# Design review: an antibody Fv against a Bacillales helix-turn-helix protein

The target was a helix-turn-helix domain-containing protein from Bacillales.

Target sequence: MYSFDSKEELAVWISHELVSTAEAMEILECTRQNLHSFVKRGKLTPVKETNRERLFWRSDVLARKEEAAIYNRK

Starting Fv, with VH and VL each numbered sequentially: VH: QVQLVESGGGLVQPGRSLRLSCAASGFSINSVKSIAWVRQAPGKGLEWVGAIFIEYGVEYKAEWAKGRVTISKDTSKNQVVLTMTNMDPVDTATYYCASQKDKESFNYALLYWGQGTLVTVSS VL: DIQMTQSPSSLSASVGDRVTITCRASQGIRSELAWYQQKPGKAPKLLIYGASSLESGVPSRFSGSGSGTDFTLTISSLQPEDFATYYCQNFKFSPSASFTFGGGTKVEIK

Here is the predicted structure of the unmutated complex.
Amino acid sequence: MYSFDSKEELAVWISHELVSTAEAMEILECTRQNLHSFVKRGKLTPVKETNRERLFWRSDVLARKEEAAIYNRK
Amino acid sequence: QVQLVESGGGLVQPGRSLRLSCAASGFSINSVKSIAWVRQAPGKGLEWVGAIFIEYGVEYKAEWAKGRVTISKDTSKNQVVLTMTNMDPVDTATYYCASQKDKESFNYALLYWGQGTLVTVSS
Amino acid sequence: DIQMTQSPSSLSASVGDRVTITCRASQGIRSELAWYQQKPGKAPKLLIYGASSLESGVPSRFSGSGSGTDFTLTISSLQPEDFATYYCQNFKFSPSASFTFGGGTKVEIK
Repeated sequence: MYSFDSKEELAVWISHELVSTAEAMEILECTRQNLHSFVKRGKLTPVKETNRERLFWRSDVLARKEEAAIYNRK
Repeated sequence: QVQLVESGGGLVQPGRSLRLSCAASGFSINSVKSIAWVRQAPGKGLEWVGAIFIEYGVEYKAEWAKGRVTISKDTSKNQVVLTMTNMDPVDTATYYCASQKDKESFNYALLYWGQGTLVTVSS
Repeated sequence: DIQMTQSPSSLSASVGDRVTITCRASQGIRSELAWYQQKPGKAPKLLIYGASSLESGVPSRFSGSGSGTDFTLTISSLQPEDFATYYCQNFKFSPSASFTFGGGTKVEIK
């Protein structure tokens, strides 16, 4: 659990922890089609979704990256 | 083209305060997420001091630095300032400022470094 | 603060050797870790970010691996210009986080 002493501290946290589709693709080093597939298969779940954009937790994207790295070692 | 330059180092008497500036050139400090301070005592390793997140003016500091260190920005001069109180000989070090690539970078790894400024604390 | 334990503190190696350096975090940091090279009198140089991603312009003989708490920097075939001190740094962001460095590993000519 986190607590914040100001709106500004919360804003810094959000700007770090909330990533867009483009940002997630960059972190994962994947194509848009790959990202769509992860979402469709439930491998990555958006925090918020509109008809034009998806937002993800950075921690979820990093967890997906780690899982993919384990797979590629084999 | 991208450059960070530290200034304000030199000899400081124990118990006095230190004020260092980090001047950015070739980019605006508003174009990066944060500017960090890292120090290195002679012959020793790198030590995190803290950073300021530019857009919101929020500082994050090592536990040992809380209560002694303030990191602030001066956007009109395109600079970040480190102030450190009650200097002690153990604070003798080269002080670096550093930043990540730019505001759109999604890692905080420090790509751009200044050359550092030496601070010597002795009577 | 997260403590970063780096080992060995120093090592001696010959040109052409495979060198491995390890870094352990006191708590999980996922893949939010970077590796730096530093030569005497110079600022650190970024080698690896995100635990395993090679920074532009860094030779491919450098590689990083690991996640969670245990990380490794590998130099597959040591070159004369690789004799330096290497540092890891954690980048786990939390409301009270601090981006601490490991203690460093000095790589020396045997």

All structures and binding effects here were computed, and would need confirming by experiment.

## 1. VH Y56M/V58R

The VH Y56M/V58R mutant's predicted grip on the target was looser than the starting design's. In CDR-H2, Tyr56 had rested against target Glu8, Ala11 and Val12, and Val58 against target Glu8, Glu9 and Val12. Neither replacement could be placed reliably, so the loss could not be traced to a contact or to either swap. The starting design remained the incumbent.

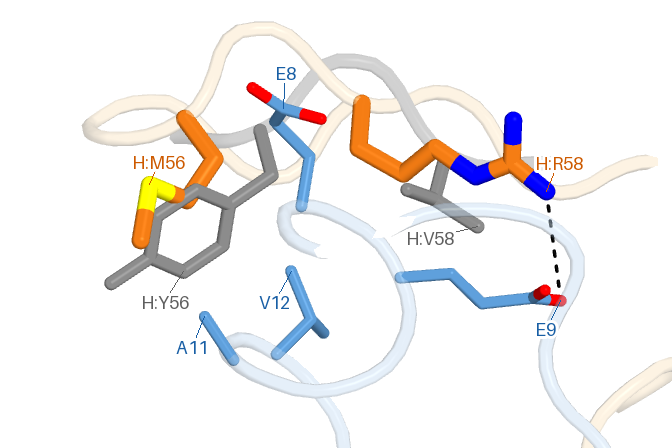
VH Y56M/V58R beside target Glu8, Glu9, Ala11 and Val12, with old side chains in gray, new ones in orange and target residues in blue. Here and below, any dashes link polar atoms that lie close in one sampled model; the text goes by what most predictions agree on, which may be fewer bonds.

## 2. VH F106V/N107Y

The VH F106V/N107Y mutant was predicted to be a far stronger binder than the incumbent. In CDR-H3, Val106 kept phenylalanine's contacts with target Glu23 and Glu26 and its backbone hydrogen bond to Arg58, while adding Ile27. Asn107 had only grazed target Arg58, whereas Tyr107 lay against Ile27 and hydrogen-bonded to Lys65. Elsewhere, VL Arg30 reached target Ala63 and VL Ser94 reached target Tyr2.

Covering the hydrophobic Ile27 plausibly helped, though this mutant could not separate the two swaps. Both were carried forward.

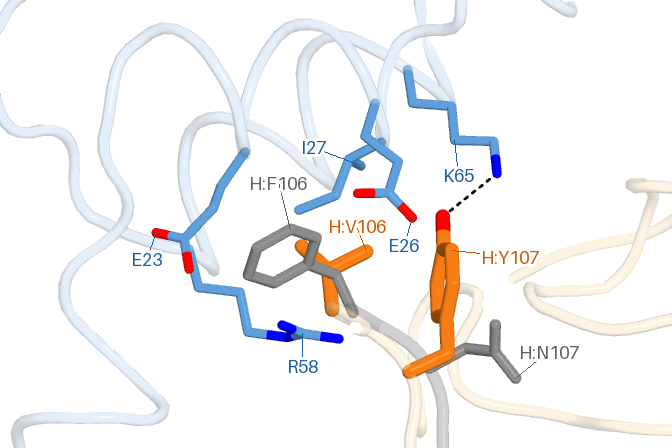
VH F106V/N107Y with target Glu23, Glu26, Ile27, Arg58 and Lys65.

## 3. VL R30Y

The VL R30Y mutant's modelled engagement with the target intensified. In CDR-L1, Tyr30 kept arginine's contacts with target Leu62 and Ala63 but gave up its salt bridge to Glu66. A backbone hydrogen bond from VL Gly50 to target Lys65 also disappeared. These losses did not explain a gain, although an uncharged ring may have suited the nonpolar patch better. This mutant became the incumbent.

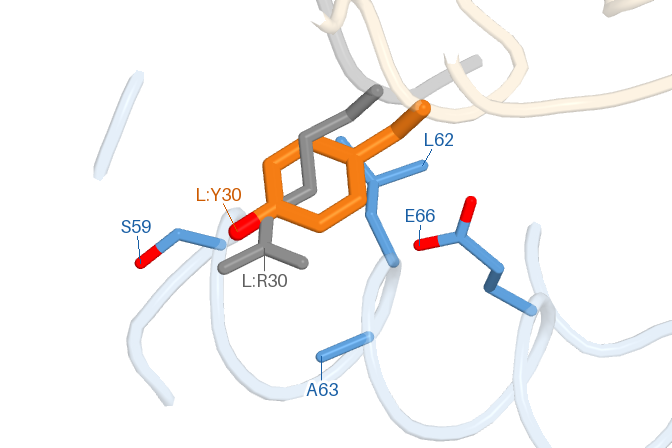
VL R30Y with target Ser59, Leu62, Ala63 and Glu66.

## 4. VH E104G

With VH E104G, the computed grip was no tighter or looser than before. Both glutamate and glycine at this CDR-H3 position only brushed target Glu26, suggesting that the side chain had contributed little. The swap was not kept.

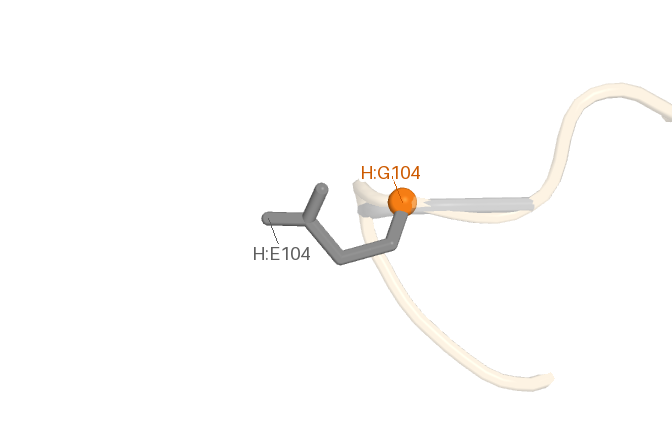
VH E104G, with no target residue close enough to be drawn.

## 5. VH V106N

The VH V106N mutant was a weaker predicted binder than the incumbent. Asparagine retained valine's contacts with target Glu23, Glu26, Ile27 and Arg58, and added hydrogen bonds to Glu26 and the backbone of Glu23. An amide must shed water to enter an interface, and the new bonds may not have repaid that cost beside Ile27. Valine stayed.

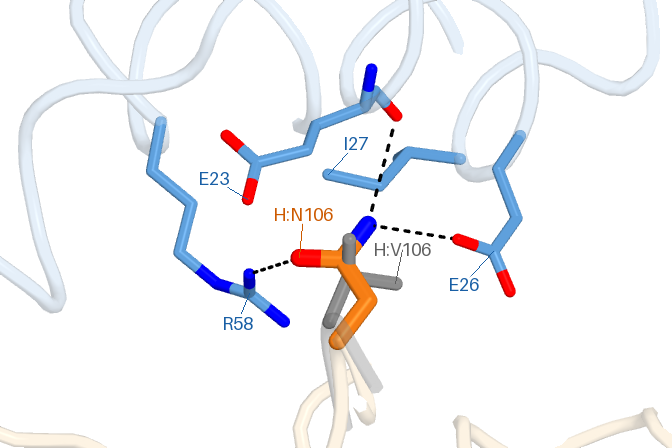
VH V106N with target Glu23, Glu26, Ile27 and Arg58.

## 6. VL G50K/F93Y

Engagement was predicted to fade with VL G50K/F93Y. In CDR-L2, Gly50 had scarcely met target Lys65. Lys50 formed a salt bridge to target Glu29 and a hydrogen bond to the Glu26 backbone, but also brought its positive charge near Lys65. In CDR-L3, Tyr93 kept phenylalanine's contacts with target Val12, Trp13 and His16, while VH Tyr60 lost touch with Val12.

Repulsion between the lysines or a poorly accommodated hydroxyl could have been responsible. Neither swap was tested alone, and both were dropped.

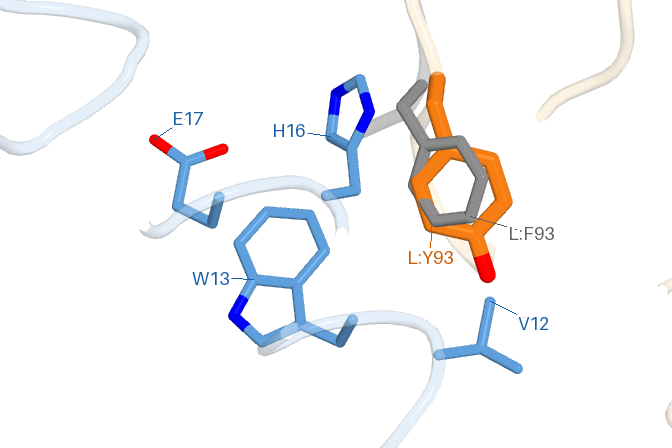
VL F93Y with target Val12, Trp13, His16 and Glu17.

## 7. VL S52N

The VL S52N mutant was no different from the incumbent in predicted binding. Ser52 sat in CDR-L2 at the fringe of target Glu29. Asparagine also skimmed target Lys65 but made no substantial contact with either, and serine was retained.

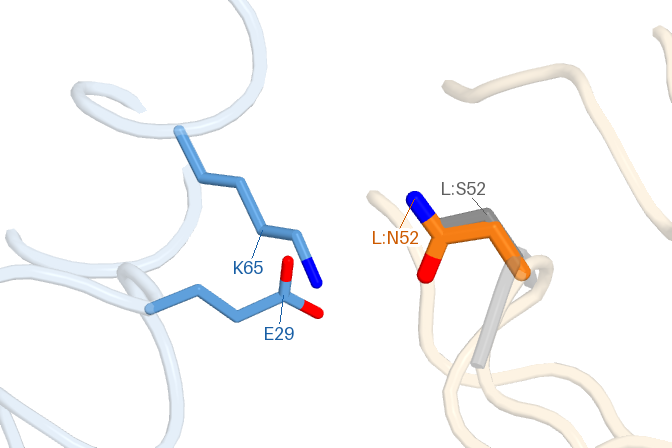
VL S52N with target Glu29 and Lys65.

## 8. VL E32K

The VL E32K mutant's computed grip was far looser than before. Glu32 in CDR-L1 had formed a salt bridge with target Arg58 and leaned against Leu62. The lysine's position was too uncertain to interpret, but reversing the charge presumably replaced attraction to Arg58 with repulsion. The incumbent stood.

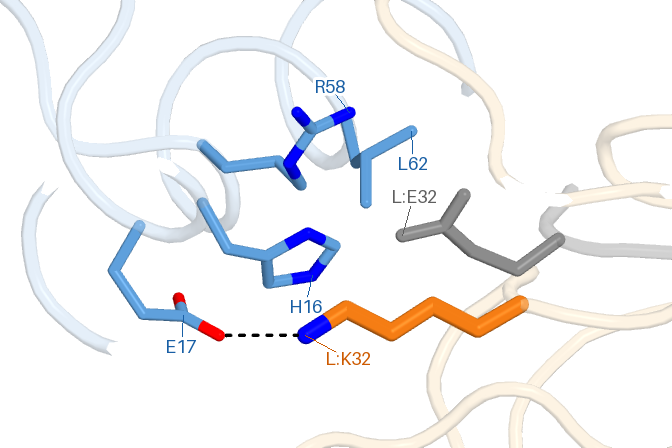
VL E32K with target His16, Glu17, Arg58 and Leu62.

## 9. VH V106R/VL S31D

The VH V106R/VL S31D mutant was modelled as a far weaker binder than the incumbent. VH Arg106 kept the contact with target Ile27 and the backbone bond to Arg58, but lost Glu23 and Glu26 and placed a like charge near Arg58. VL Ser31 had lightly touched target Leu62 and Lys65, and Asp31 gained a salt bridge to that lysine. VL Ser53 lost its hydrogen bond to target Glu29.

The bulky, positive arginine was a plausible cause, but the aspartate's share remained unknown. Neither swap was kept.

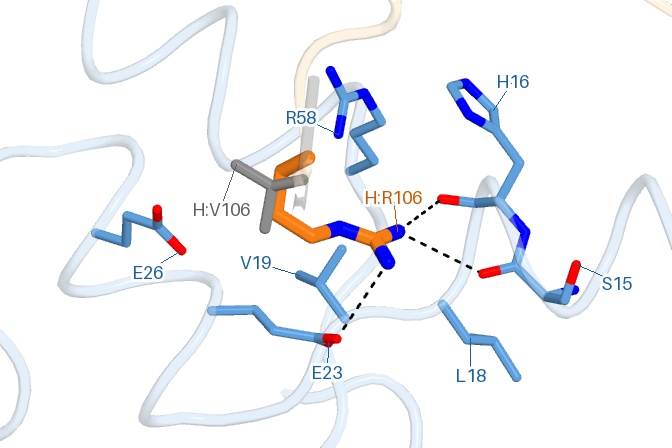
VH V106R among target residues including His16, Val19, Glu23, Glu26 and Arg58.

## 10. VH Y56N

The VH Y56N mutant's expected engagement remained steady. Tyrosine had covered target Glu8, Ala11 and Val12, while asparagine reached only Glu8. The ring's extra contacts therefore seemed to add little, though tyrosine stayed in the incumbent.

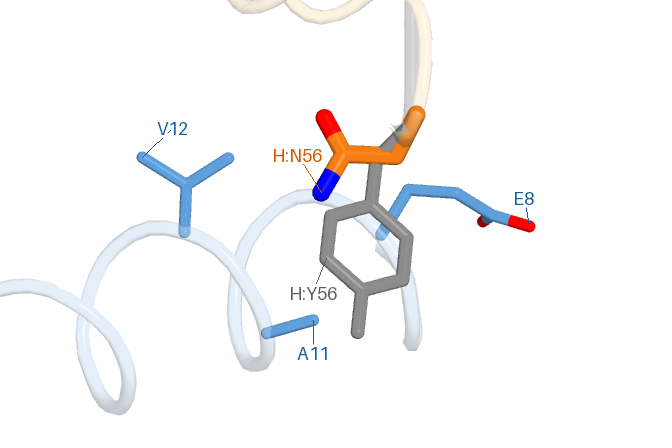
VH Y56N with target Glu8, Ala11 and Val12.

## 11. VL Y30M

VL Y30M left the predicted grip neither tighter nor looser. Methionine preserved tyrosine's contacts with target Leu62 and Ala63 and added Ser59, and the backbone bond from VL Gly50 to target Lys65 returned. A flexible nonpolar side chain apparently served as well as a ring. The incumbent was unchanged.

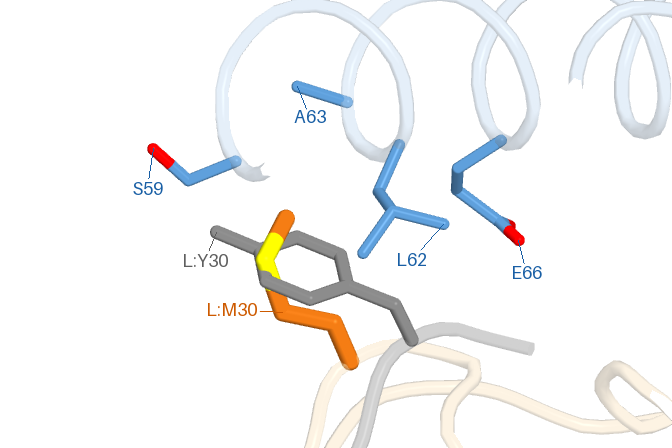
VL Y30M with target Ser59, Leu62, Ala63 and Glu66.

## 12. VH V106F

The VH V106F mutant was a far weaker binder than the incumbent by prediction. The restored phenylalanine kept the backbone bond to target Arg58, but lay against Val19, Ile27 and Arg58 and lost valine's contacts with Glu23 and Glu26.

Because VH Tyr107 was still present, this reversal isolated valine's value in that setting. The ring may have been too large to sit where valine did. Valine was kept.

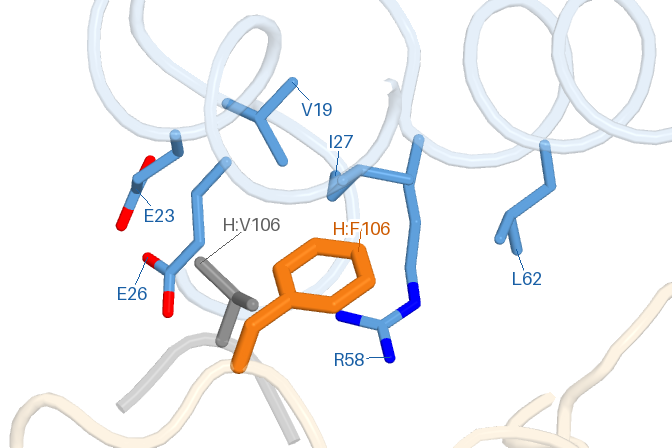
VH V106F with target Val19, Glu23, Glu26, Ile27, Arg58 and Leu62.

## 13. VL E32Y

The VL E32Y mutant's modelled engagement faded sharply. Tyrosine still touched target Leu62 and lay against Arg58, but a hydrogen bond to that arginine replaced the salt bridge. VH Lys33 now sat close to the like-charged Arg58, and VL Tyr30 lost target Ala63. Together with E32K, this suggested that the negative charge itself mattered. The swap was rejected.

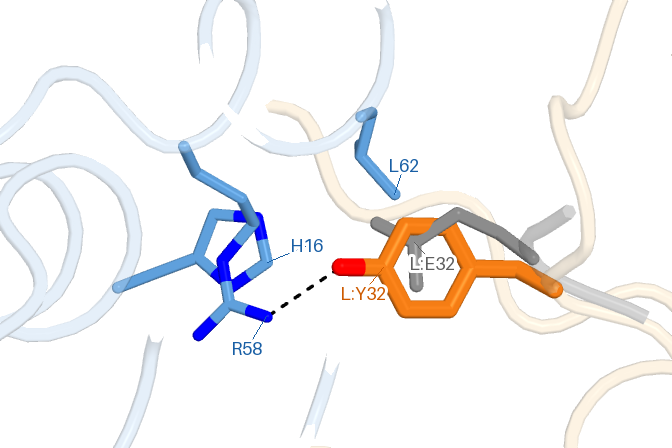
VL E32Y with target His16, Arg58 and Leu62.

## 14. VL S53H/S94V

The computed grip of VL S53H/S94V was about as tight as before. In CDR-L2, His53 traded serine's hydrogen bond to target Glu29 for simple packing. In CDR-L3, Val94 met target Tyr2 as serine had, and VH Tyr60 lost its contact with target Val12. The swaps may each have been neutral or may have offset one another, and neither was carried forward.

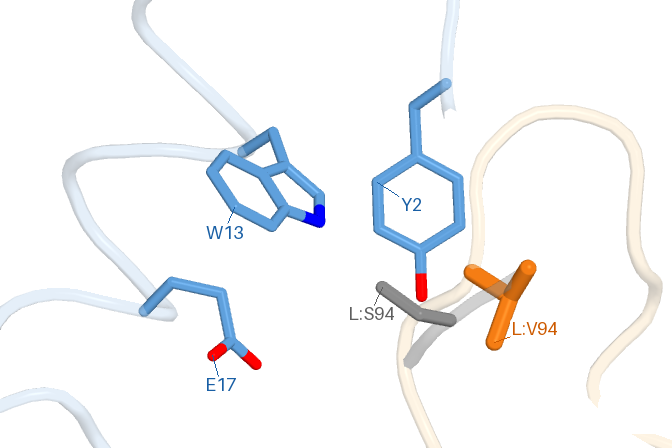
VL S94V with target Tyr2, Trp13 and Glu17.

## 15. VH V106H

The VH V106H mutant was predicted to bind more weakly than the incumbent. Histidine held on to target Ile27 and the backbone bond to Arg58 but lost Glu23 and Glu26, as arginine and phenylalanine had when they replaced valine. This again pointed to a site suited to a compact side chain, and valine remained.

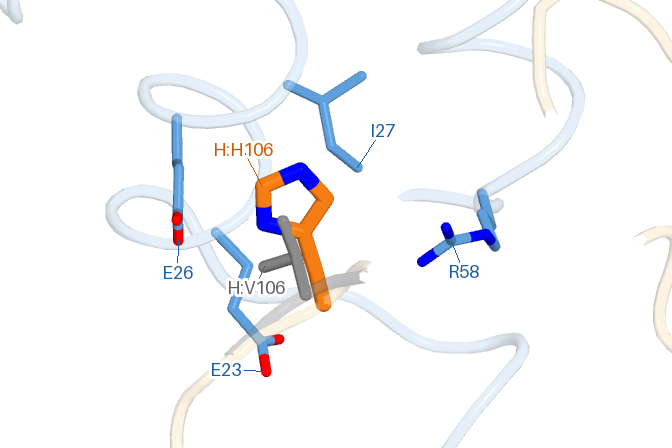
VH V106H with target Glu23, Glu26, Ile27 and Arg58.

## 16. VH Y108L

Predicted engagement intensified with VH Y108L. Tyr108 in CDR-H3 had hydrogen-bonded to target His16 in the starting design, but in the incumbent it merely rested against it. Leucine did the same, so the contacts did not explain the gain. A smaller nonpolar side chain may have fitted more easily once the hydrogen bond was gone. This mutant became the incumbent.

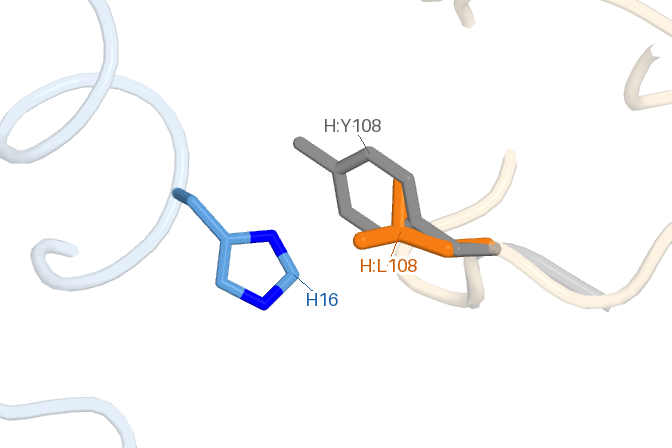
VH Y108L with target His16.

## 17. VH S105F

The VH S105F mutant's modelled grip was essentially unchanged. Despite its bulk, phenylalanine made only the glancing contact with target Glu26 that serine had, suggesting that this CDR-H3 position offered little surface to cover. The swap was set aside.

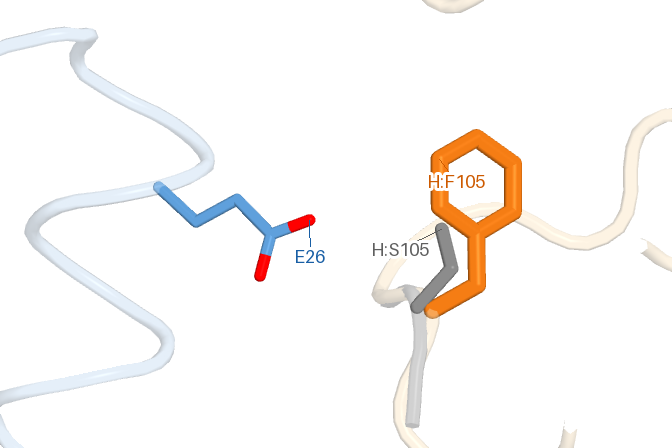
VH S105F with target Glu26.

## 18. VL Y30W

The VL Y30W mutant was about level with the incumbent in predicted binding. Tyr30 by then touched target Ser59, Leu62 and Ala63. Tryptophan kept Leu62 and Ala63 and exchanged Ser59 for Glu66, with no evident benefit from the larger ring. Tyrosine stayed.

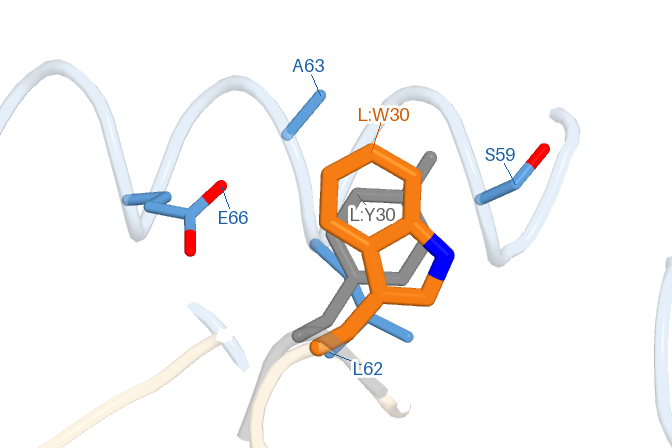
VL Y30W with target Ser59, Leu62, Ala63 and Glu66.

## The final design

The best design was mutant 16, carrying VH F106V/N107Y/Y108L and VL R30Y. It was predicted to bind far more strongly than the starting Fv, and its interface was modelled with confidence.

Final sequence: VH: QVQLVESGGGLVQPGRSLRLSCAASGFSINSVKSIAWVRQAPGKGLEWVGAIFIEYGVEYKAEWAKGRVTISKDTSKNQVVLTMTNMDPVDTATYYCASQKDKESVYLALLYWGQGTLVTVSS VL: DIQMTQSPSSLSASVGDRVTITCRASQGIYSELAWYQQKPGKAPKLLIYGASSLESGVPSRFSGSGSGTDFTLTISSLQPEDFATYYCQNFKFSPSASFTFGGGTKVEIK

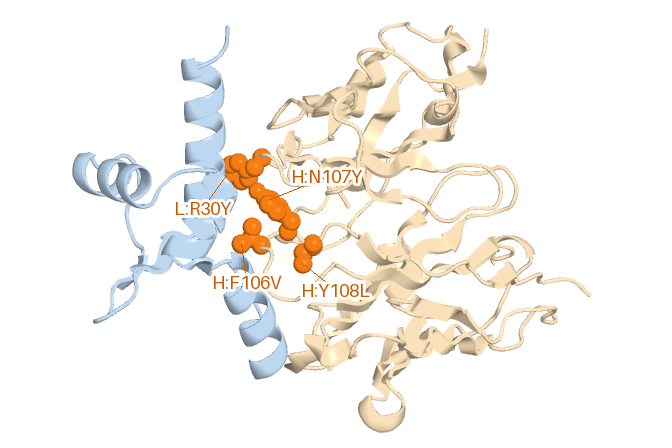
The whole final complex, with the target in pale blue, the binder in pale orange and side chains that differ from the start as orange spheres.

## What this target wants from a binder

The clearest predicted preferences lay around target Arg58 and Ile27. The predictions favored glutamate at VL 32 to pair with Arg58, and a compact, nonpolar valine at VH 106 to meet Glu23, Glu26 and Ile27 while its backbone bonded to Arg58. VH Tyr107 accompanied the large gain, but was never tested alone and was not among the final model's main contacts.

Leucine was favored over tyrosine at VH 108, against target His16. At VL 30, over target Leu62 and Ala63, a sizeable uncharged side chain was preferred to arginine, with tyrosine, methionine and tryptophan about equal. Target Val12 was covered by VH Phe53, Tyr56, Val58 and Tyr60 and by VL Phe93, which also met Trp13 and His16. That cluster was less well tested, although VH 56 tolerated asparagine.

The predictions argued against removing the negative charge at VL 32 or putting bulky or polar residues at VH 106. Swaps at the peripheral VH 104, VH 105 and VL 52 changed little. Several mutants gained hydrogen bonds or salt bridges yet lost predicted affinity, so a new polar contact was best judged alongside its fit and the charges around it.